Biochemist: The target is a response regulator receiver domain-containing protein from Sphingobacteriaceae: MKKLIYVLEDDEDIRDILSIFFSDFDLEVKTFEDIKGFKEVMEISIPDLYILDINLPDGSGLDLADCIAAKDSTKNIPILLMSAHMNTQDISDSKFIKGFIQKPFDLYFMKEKVMELLAAS

The starting design is an 87-residue minibinder: SEWKAFKKEALKKAKELSKLADEVKEAKDKGDKEAAKELIKEAFKEVKEDKFEKAFKKHPKAREERPSLYRLILELFEHRAIRLFEQ

In silico complex, binder last:
Amino acid sequence: MKKLIYVLEDDEDIRDILSIFFSDFDLEVKTFEDIKGFKEVMEISIPDLYILDINLPDGSGLDLADCIAAKDSTKNIPILLMSAHMNTQDISDSKFIKGFIQKPFDLYFMKEKVMELLAAS
Amino acid sequence: SEWKAFKKEALKKAKELSKLADEVKEAKDKGDKEAAKELIKEAFKEVKEDKFEKAFKKHPKAREERPSLYRLILELFEHRAIRLFEQ
């Protein structure tokens, strides 16, 4: 019954902090440092929520979100984006992006968004 | 770096607090009030005897190196302390 979250974030420190933080909420968290590693499991294991950093060393989290939305197996899974520099106007028209977190972020705010999206799914 | 040393120590302590919180919950669920009481006393030493501040003081440049992540770690510790004392 544990909900599964995939987190795509190239910063090891952010990955470590999020993994430990969410461990307290009966959530399973799997982290990925780049799009390549994420894509290796994308077709094998389907999470309940994607958290994607937009700027990654090997591509754009926005392009990856489009790939997720294009596949029947994953198109209904909510996506939460993280960015330091994204103008929310650029993504406000997307129906598959369910939320946006600007860096630097607040852990309690991120928890609230995550739990809201997991409850709606 | 001082950030990496700080992070390693702080996250280790966060895990220790989480273990204590789990043990307190388990003792309360079993109705073992004396065990829960002793575990809360141990957690008090971890939170209230400035053990967080010792880690932060040992690595004074960590905040300057990664200020936003430093704040996230403080928030993580605050969350774990709240979890302990609201049980």

Where do they meet?

Structural biologist: The target offers a hydrophobic patch made of Ile14, Ile17, Ile20, Phe21, Phe25, Pro104, Phe105, Leu107 and Tyr108, alongside the acidic Asp11, Glu12, Asp13, Asp16, Asp24 and Asp106. The binder meets it with helices 1 and 4 and a loop. All structures and binding effects here are computed predictions, not experimental measurements.

Biochemist: Each round mutates the best binder so far, the parent sequence. What does R66I do?

Structural biologist: It is predicted to be very harmful. In the binder's loop, Arg66 forms salt bridges with target Asp11 and Asp13. With isoleucine, no reliable binding arrangement emerges, which suggests that these acids need a positively charged partner.

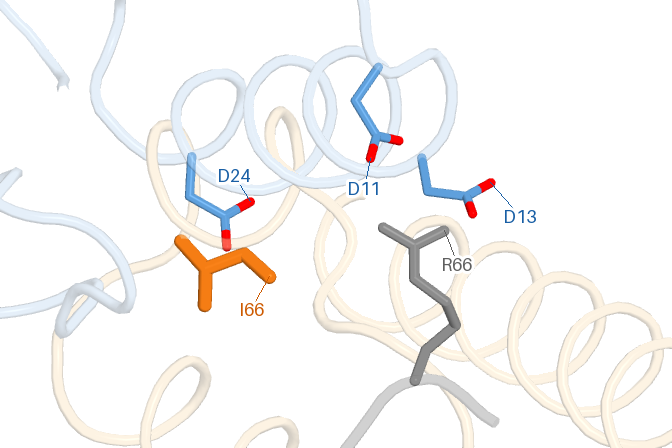
R66I overlaid on the parent's pose near target Asp11 and Asp13, with the old side chain gray, the new one orange and target residues blue. These views use one predicted model apiece and draw its polar contacts as dashes; the text goes by what most predictions agree on, which may be fewer bonds.

Biochemist: And L76D, in helix 4?

Structural biologist: That is also predicted to be very harmful. Leu76 rests against target Ile20 and Phe21, and the variant cannot be placed with confidence. Burying a carboxylate against those nonpolar side chains is probably costly.

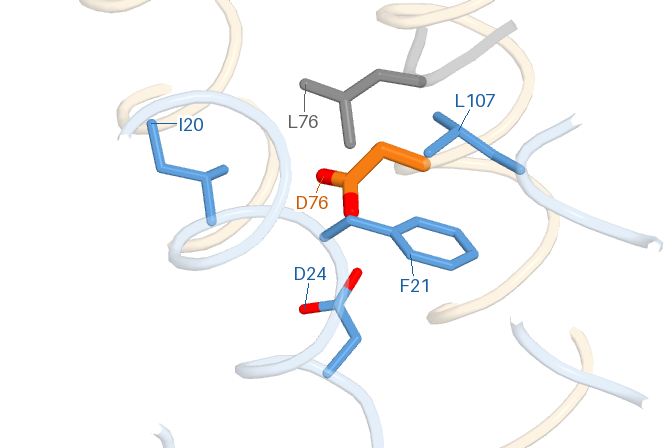
L76D overlaid on the parent's pose, near target Ile20, Phe21 and Leu107.

Biochemist: What about W3K with H79W?

Structural biologist: The pair is predicted to be severely harmful. Trp3 in helix 1 touches and hydrogen-bonds to target Asp13, while His79 in helix 4 nestles against target Phe21, Phe25 and Tyr108. Tryptophan may be too bulky at 79, but the modelled complex is unreliable and either mutation could be responsible.

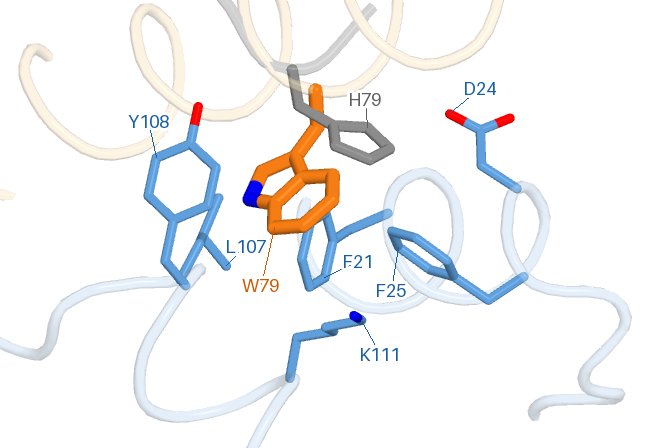
H79W among target Phe21, Phe25 and Tyr108.

Biochemist: How do W3H and S18N fare, both in helix 1?

Structural biologist: Together they are predicted to be harmful. His3 only grazes target Asp13, losing tryptophan's hydrogen bond, whereas Asn18 keeps serine's hydrogen bond to target Asp24. That points toward position 3, although contacts elsewhere shift too.

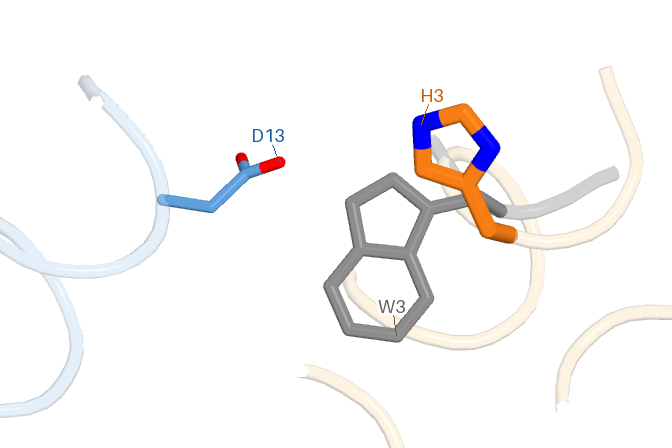
W3H beside target Asp13.

Biochemist: What happens with L11M, R71Q, L72I and E75I?

Structural biologist: This set is predicted to be harmful. In helix 1, Met11 keeps leucine's contact with target Ile20 and adds Ile17, but in helix 4, Ile72 loses that same Ile17. Gln71 drops arginine's hydrogen bond to the target backbone at Phe105, and Ile75 drops glutamate's to the backbone at Leu107 and Tyr108. Those losses may outweigh the added packing.

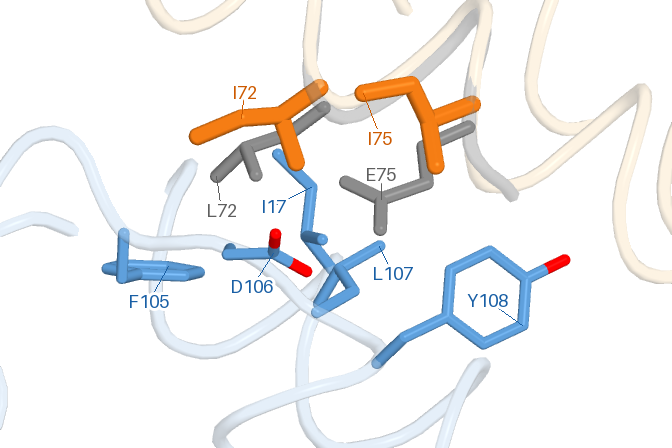
L72I and E75I near target Ile17, Phe105, Leu107 and Tyr108.

Biochemist: And L72A alone?

Structural biologist: It is predicted to be harmful. Leu72 spans target Ile17, Phe105 and Leu107, while alanine reaches only Leu107. The smaller side chain probably leaves this hydrophobic spot underfilled.

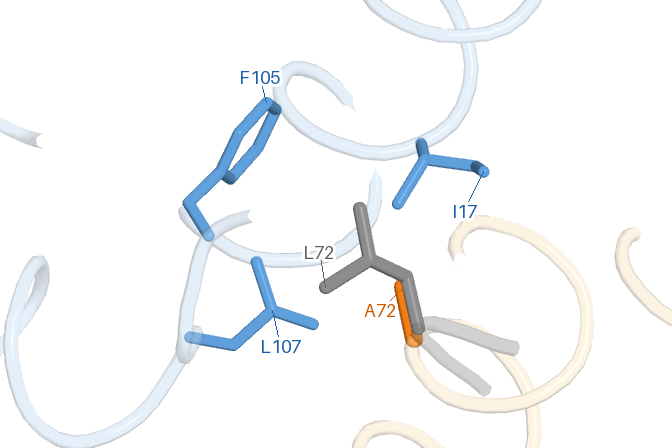
L72A with target Ile17, Phe105 and Leu107.

Biochemist: What comes of K4G with E75D?

Structural biologist: The prediction is that they are harmful. Lys4 in helix 1 pairs with target Glu12 and Asp13, and Glu75 reaches the target backbone. The variant's placement is uncertain. Glycine removes a charge and may loosen the helix, while aspartate may be too short for the backbone hydrogen bonds.

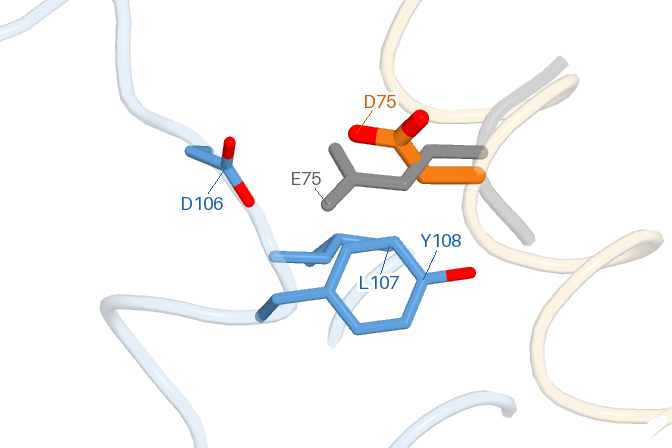
E75D beside target Asp106, Leu107 and Tyr108.

Biochemist: How about S68E with E75Q?

Structural biologist: This pair is predicted to be helpful, and it enters the parent sequence. Glu75 sits close to target Asp106, a like charge. Neutral glutamine hydrogen-bonds to that aspartate and still reaches the backbone of target Leu107, plausibly relieving repulsion without sacrificing length. Also in helix 4, Glu68 touches target Pro104 as serine does, and Glu78 gains a hydrogen bond to target Tyr108. Neither mutation can take sole credit.

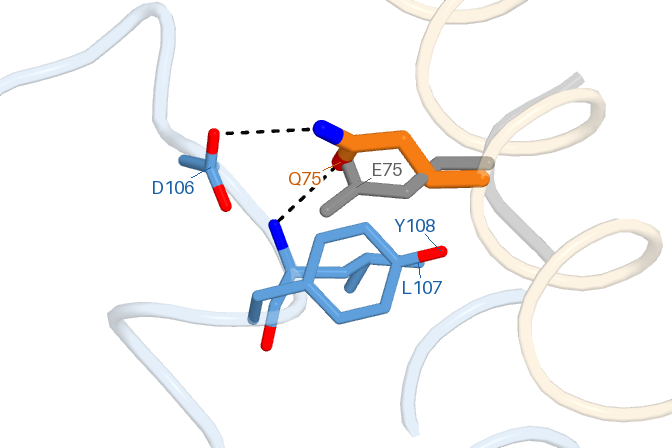
E75Q beside target Asp106, Leu107 and Tyr108.

Biochemist: From that parent sequence, what do L11K, R66K, E68Y and L76A do?

Structural biologist: They are predicted to be very harmful. Lys11 keeps target Ile20 but loses Asp16, Lys66 keeps target Asp13 but loses Asp11, and Ala76 keeps target Phe21 but loses Ile20. Tyr68 adds a hydrogen bond to the target's Phe105 backbone, apparently too little to offset the thinner packing and lost charge pairing.

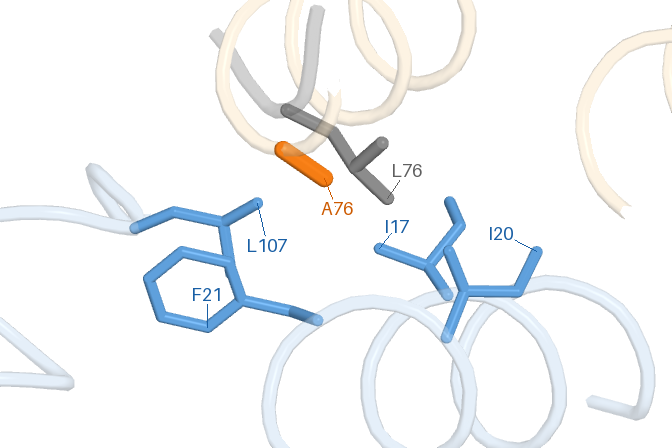
L76A near target Ile17, Ile20 and Phe21.

Biochemist: And K7R, E78K, H79M and R83K?

Structural biologist: This round is predicted to be strongly harmful. Arg7 in helix 1 preserves lysine's salt bridges to target Asp13 and Asp16. In helix 4, however, Lys78 loses the hydrogen bond to target Tyr108, Met79 gives up target Phe25 and Asp24 while gaining Leu107 and Lys111, and Lys83 trades a salt bridge with target Asp24 for a hydrogen bond to its backbone. The lost polar contacts are a plausible cause.

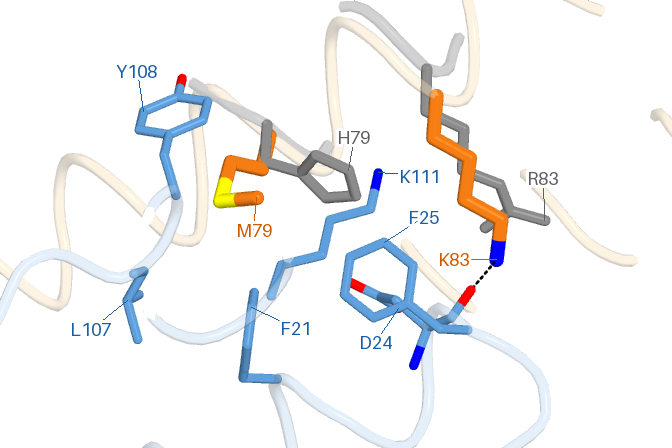
H79M and R83K near target Phe21, Asp24, Phe25 and Tyr108.

Biochemist: What about R66Q, L72R, L76I and R83A?

Structural biologist: They are predicted to be very harmful, leaving no dependable model of the complex. The binder loses the arginines that pair with target Asp11, Asp13 and Asp24, gains a charge in Leu72's hydrophobic spot, and changes shape at 76. Any of these could contribute.

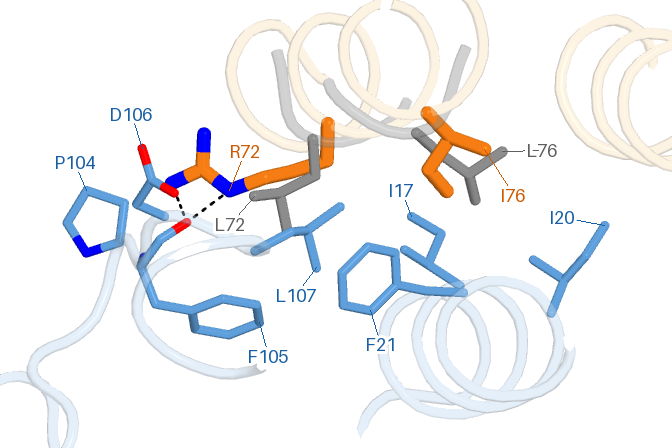
L72R and L76I near target Ile17, Ile20, Phe21 and Phe105.

Biochemist: How do L11K, K15R, L76K and E78K turn out?

Structural biologist: The combination is predicted to be severely harmful. Binder Leu11, Lys15 and Leu76 all touch target Ile20 in the parent sequence, and Glu78 bonds to target Tyr108. The new contacts cannot be trusted, but lysine at 76 probably suits the hydrophobic patch poorly, however acidic its surroundings.

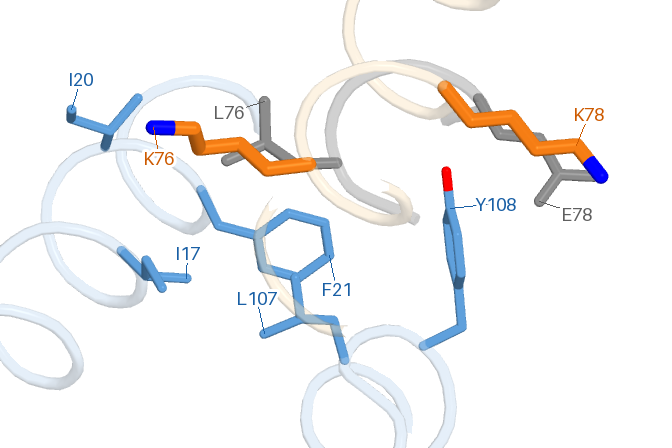
L76K and E78K near target Ile20, Phe21 and Tyr108.

Biochemist: What does E68I do by itself?

Structural biologist: It is predicted to be harmful. Both side chains touch target Pro104, so that contact doesn't explain it. The effect may be indirect: binder Arg71 leaves the target's Phe105 backbone for a salt bridge with Asp106, and binder Lys4 loses its bridge to target Asp13.

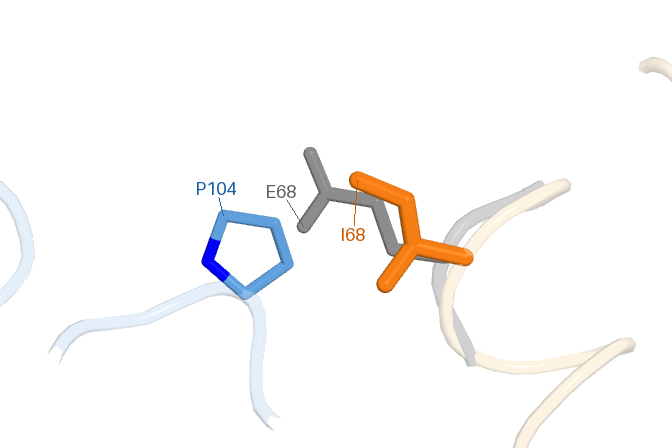
E68I beside target Pro104.

Biochemist: And L11I with E68R?

Structural biologist: These are predicted to be harmful too. Ile11 retains target Ile20 but loses Asp16, Arg68 still touches target Pro104, and binder His79 loses its hydrogen bond to target Asp24. The change of shape at 11 cannot be separated from the charge reversal at 68.

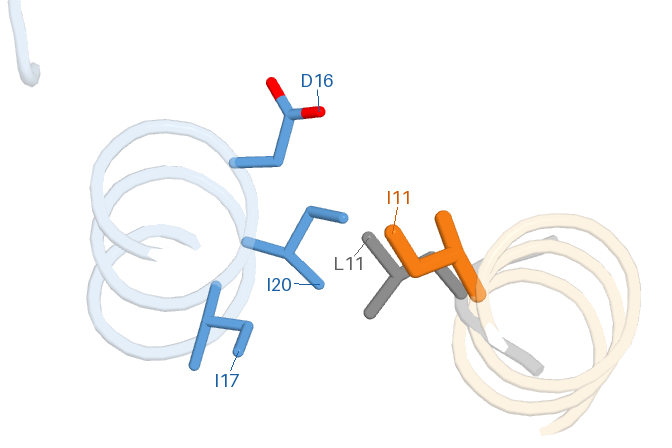
L11I near target Asp16, Ile17 and Ile20.

Biochemist: What about A55L, in helix 3?

Structural biologist: It is predicted to be helpful and joins the parent sequence. Neither alanine nor leucine makes a lasting contact with the target, so the interface offers no explanation. Better packing within the binder is one possibility.

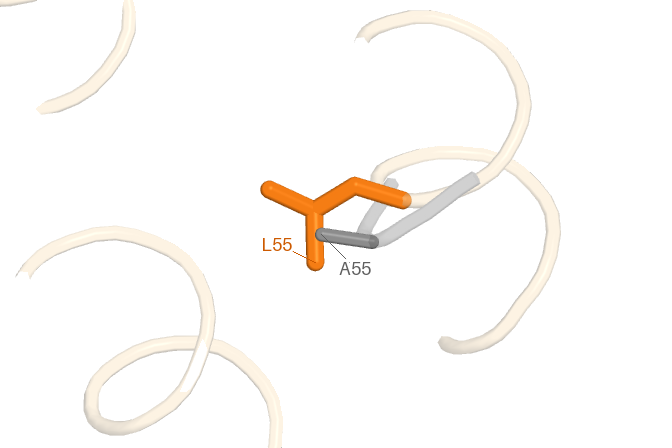
A55L, with no target residue near enough to draw.

Biochemist: What follows from D22N, L69A, E78L and R80F?

Structural biologist: The set is predicted to be helpful, and all four carry forward. Asn22 in helix 1 removes a negative charge near target Asp24. In helix 4, Phe80 lies against target Ile20 and Asp24, replacing arginine's hydrogen bond and salt bridge. Meanwhile, Ala69 largely gives up leucine's packing against target Asp13 and Ile14, and Leu78 lets go of target Tyr108. Reduced repulsion and aromatic packing may outweigh those losses, but no mutation is isolated.

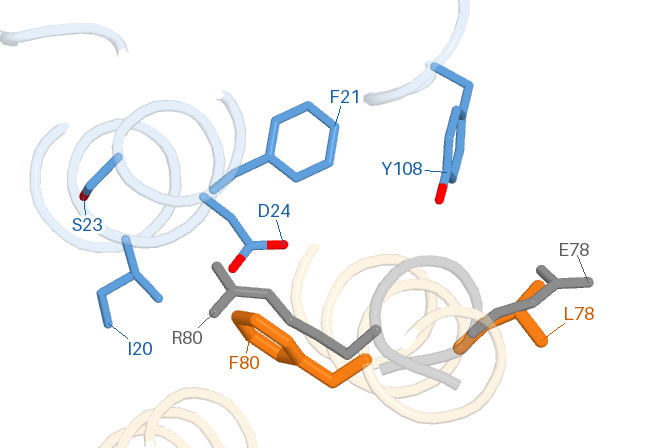
R80F and E78L near target Ile20, Asp24 and Tyr108.

Biochemist: And K15R with A35K?

Structural biologist: They are predicted to be harmless, with essentially no change, so the parent sequence stays as it is. Arg15 in helix 1 leans on target Ile20 as lysine does, and position 35 in helix 2 has no persistent target contact either way.

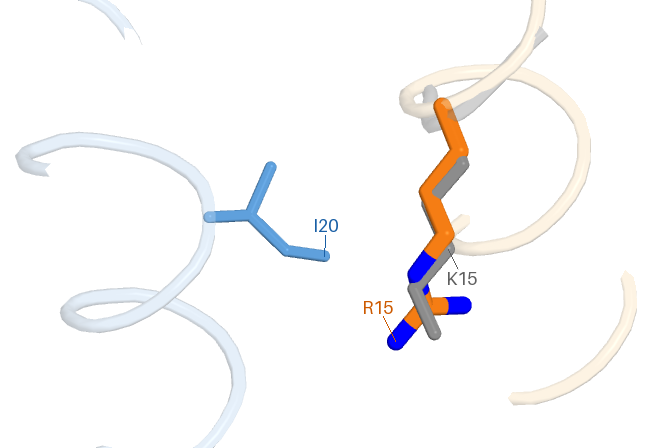
K15R beside target Ile20.

Biochemist: How about L11F with F80M?

Structural biologist: That pair is predicted to be harmful. Phe11 extends leucine's contact with target Ile20 to Asp16 and Ile17, while Met80 keeps target Asp24 but loses Ile20. The ring may be missed at 80, or be an awkward fit at 11 despite the extra contacts.

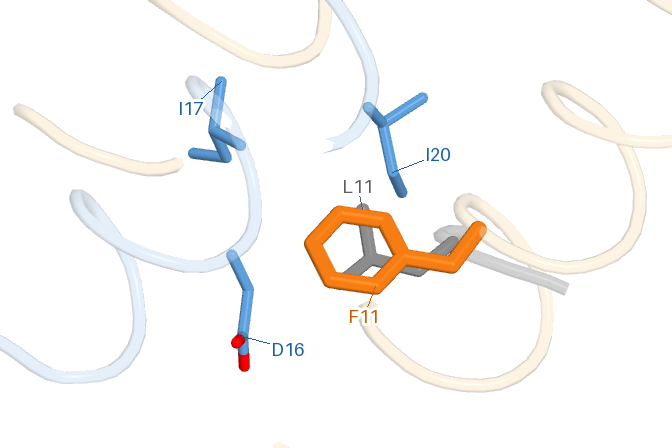
L11F near target Asp16, Ile17 and Ile20.

Biochemist: What do L11W, R71A, L72F and L76D do?

Structural biologist: They are predicted to be very harmful, and no convincing bound arrangement appears. Two packing leucines become bulky aromatics, and Arg71's bond to the target backbone is removed. L76D, facing target Ile20 and Phe21, could be enough by itself, given its predicted effect on the starting design.

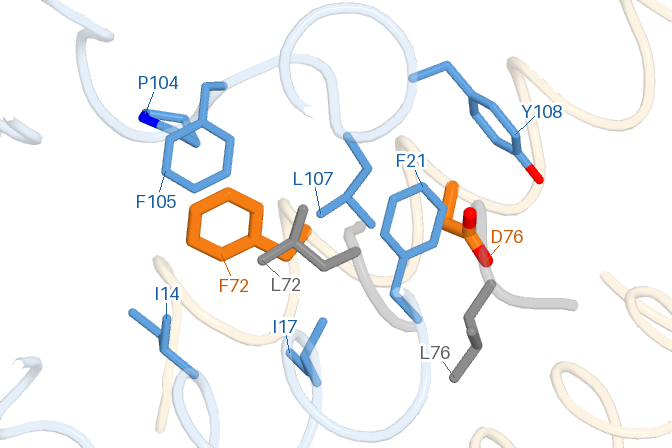
L72F and L76D near target Ile17, Phe21, Phe105 and Leu107.

Biochemist: Which design comes out best overall?

Structural biologist: The one carrying D22N, A55L, S68E, L69A, E75Q, E78L and R80F. It is predicted to be far better than the start, with a confidently modelled interface: SEWKAFKKEALKKAKELSKLANEVKEAKDKGDKEAAKELIKEAFKEVKEDKFEKLFKKHPKAREERPEAYRLILQLFLHFAIRLFEQ

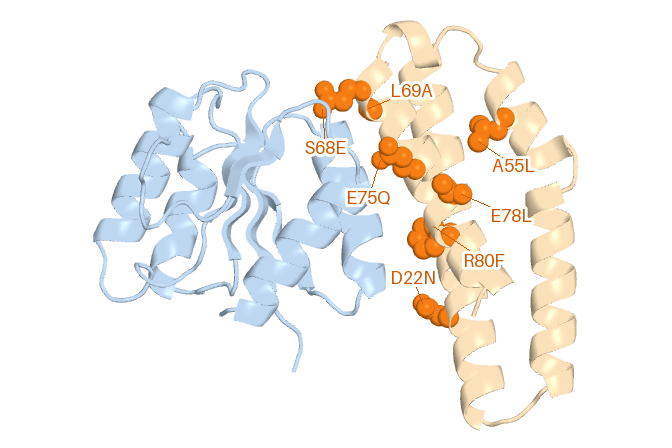
The whole final complex, with the target pale blue, the binder pale orange and side chains that differ from the start as orange spheres.

Biochemist: So what does this target want from a binder?

Structural biologist: The predictions favor a hydrophobic center on helix 4, with Leu72 against target Ile17, Phe105 and Leu107, and Leu76 against target Ile20 and Phe21. They also favor Arg66 bridging target Asp11 and Asp13, and glutamate over isoleucine at 68. Single mutations support each of these choices.

Evidence from combined mutations is less direct. It favors Trp3 beside target Asp13, neutral Gln75 and Asn22 near target Asp106 and Asp24 respectively, Arg71 reaching the target backbone, His79 among the target's aromatic rings, Leu11 and Phe80 on target Ile20, and Arg83 paired with target Asp24. Away from the interface, binder Leu55 is favored over alanine.

The predictions discourage shrinking the central leucines or replacing them with charged residues, giving up Arg66, and assuming that extra positive charge or extra bulk will help. They favor well-fitted nonpolar side chains over the hydrophobic patch, with positive or neutral polar partners placed where they can reach the surrounding acids.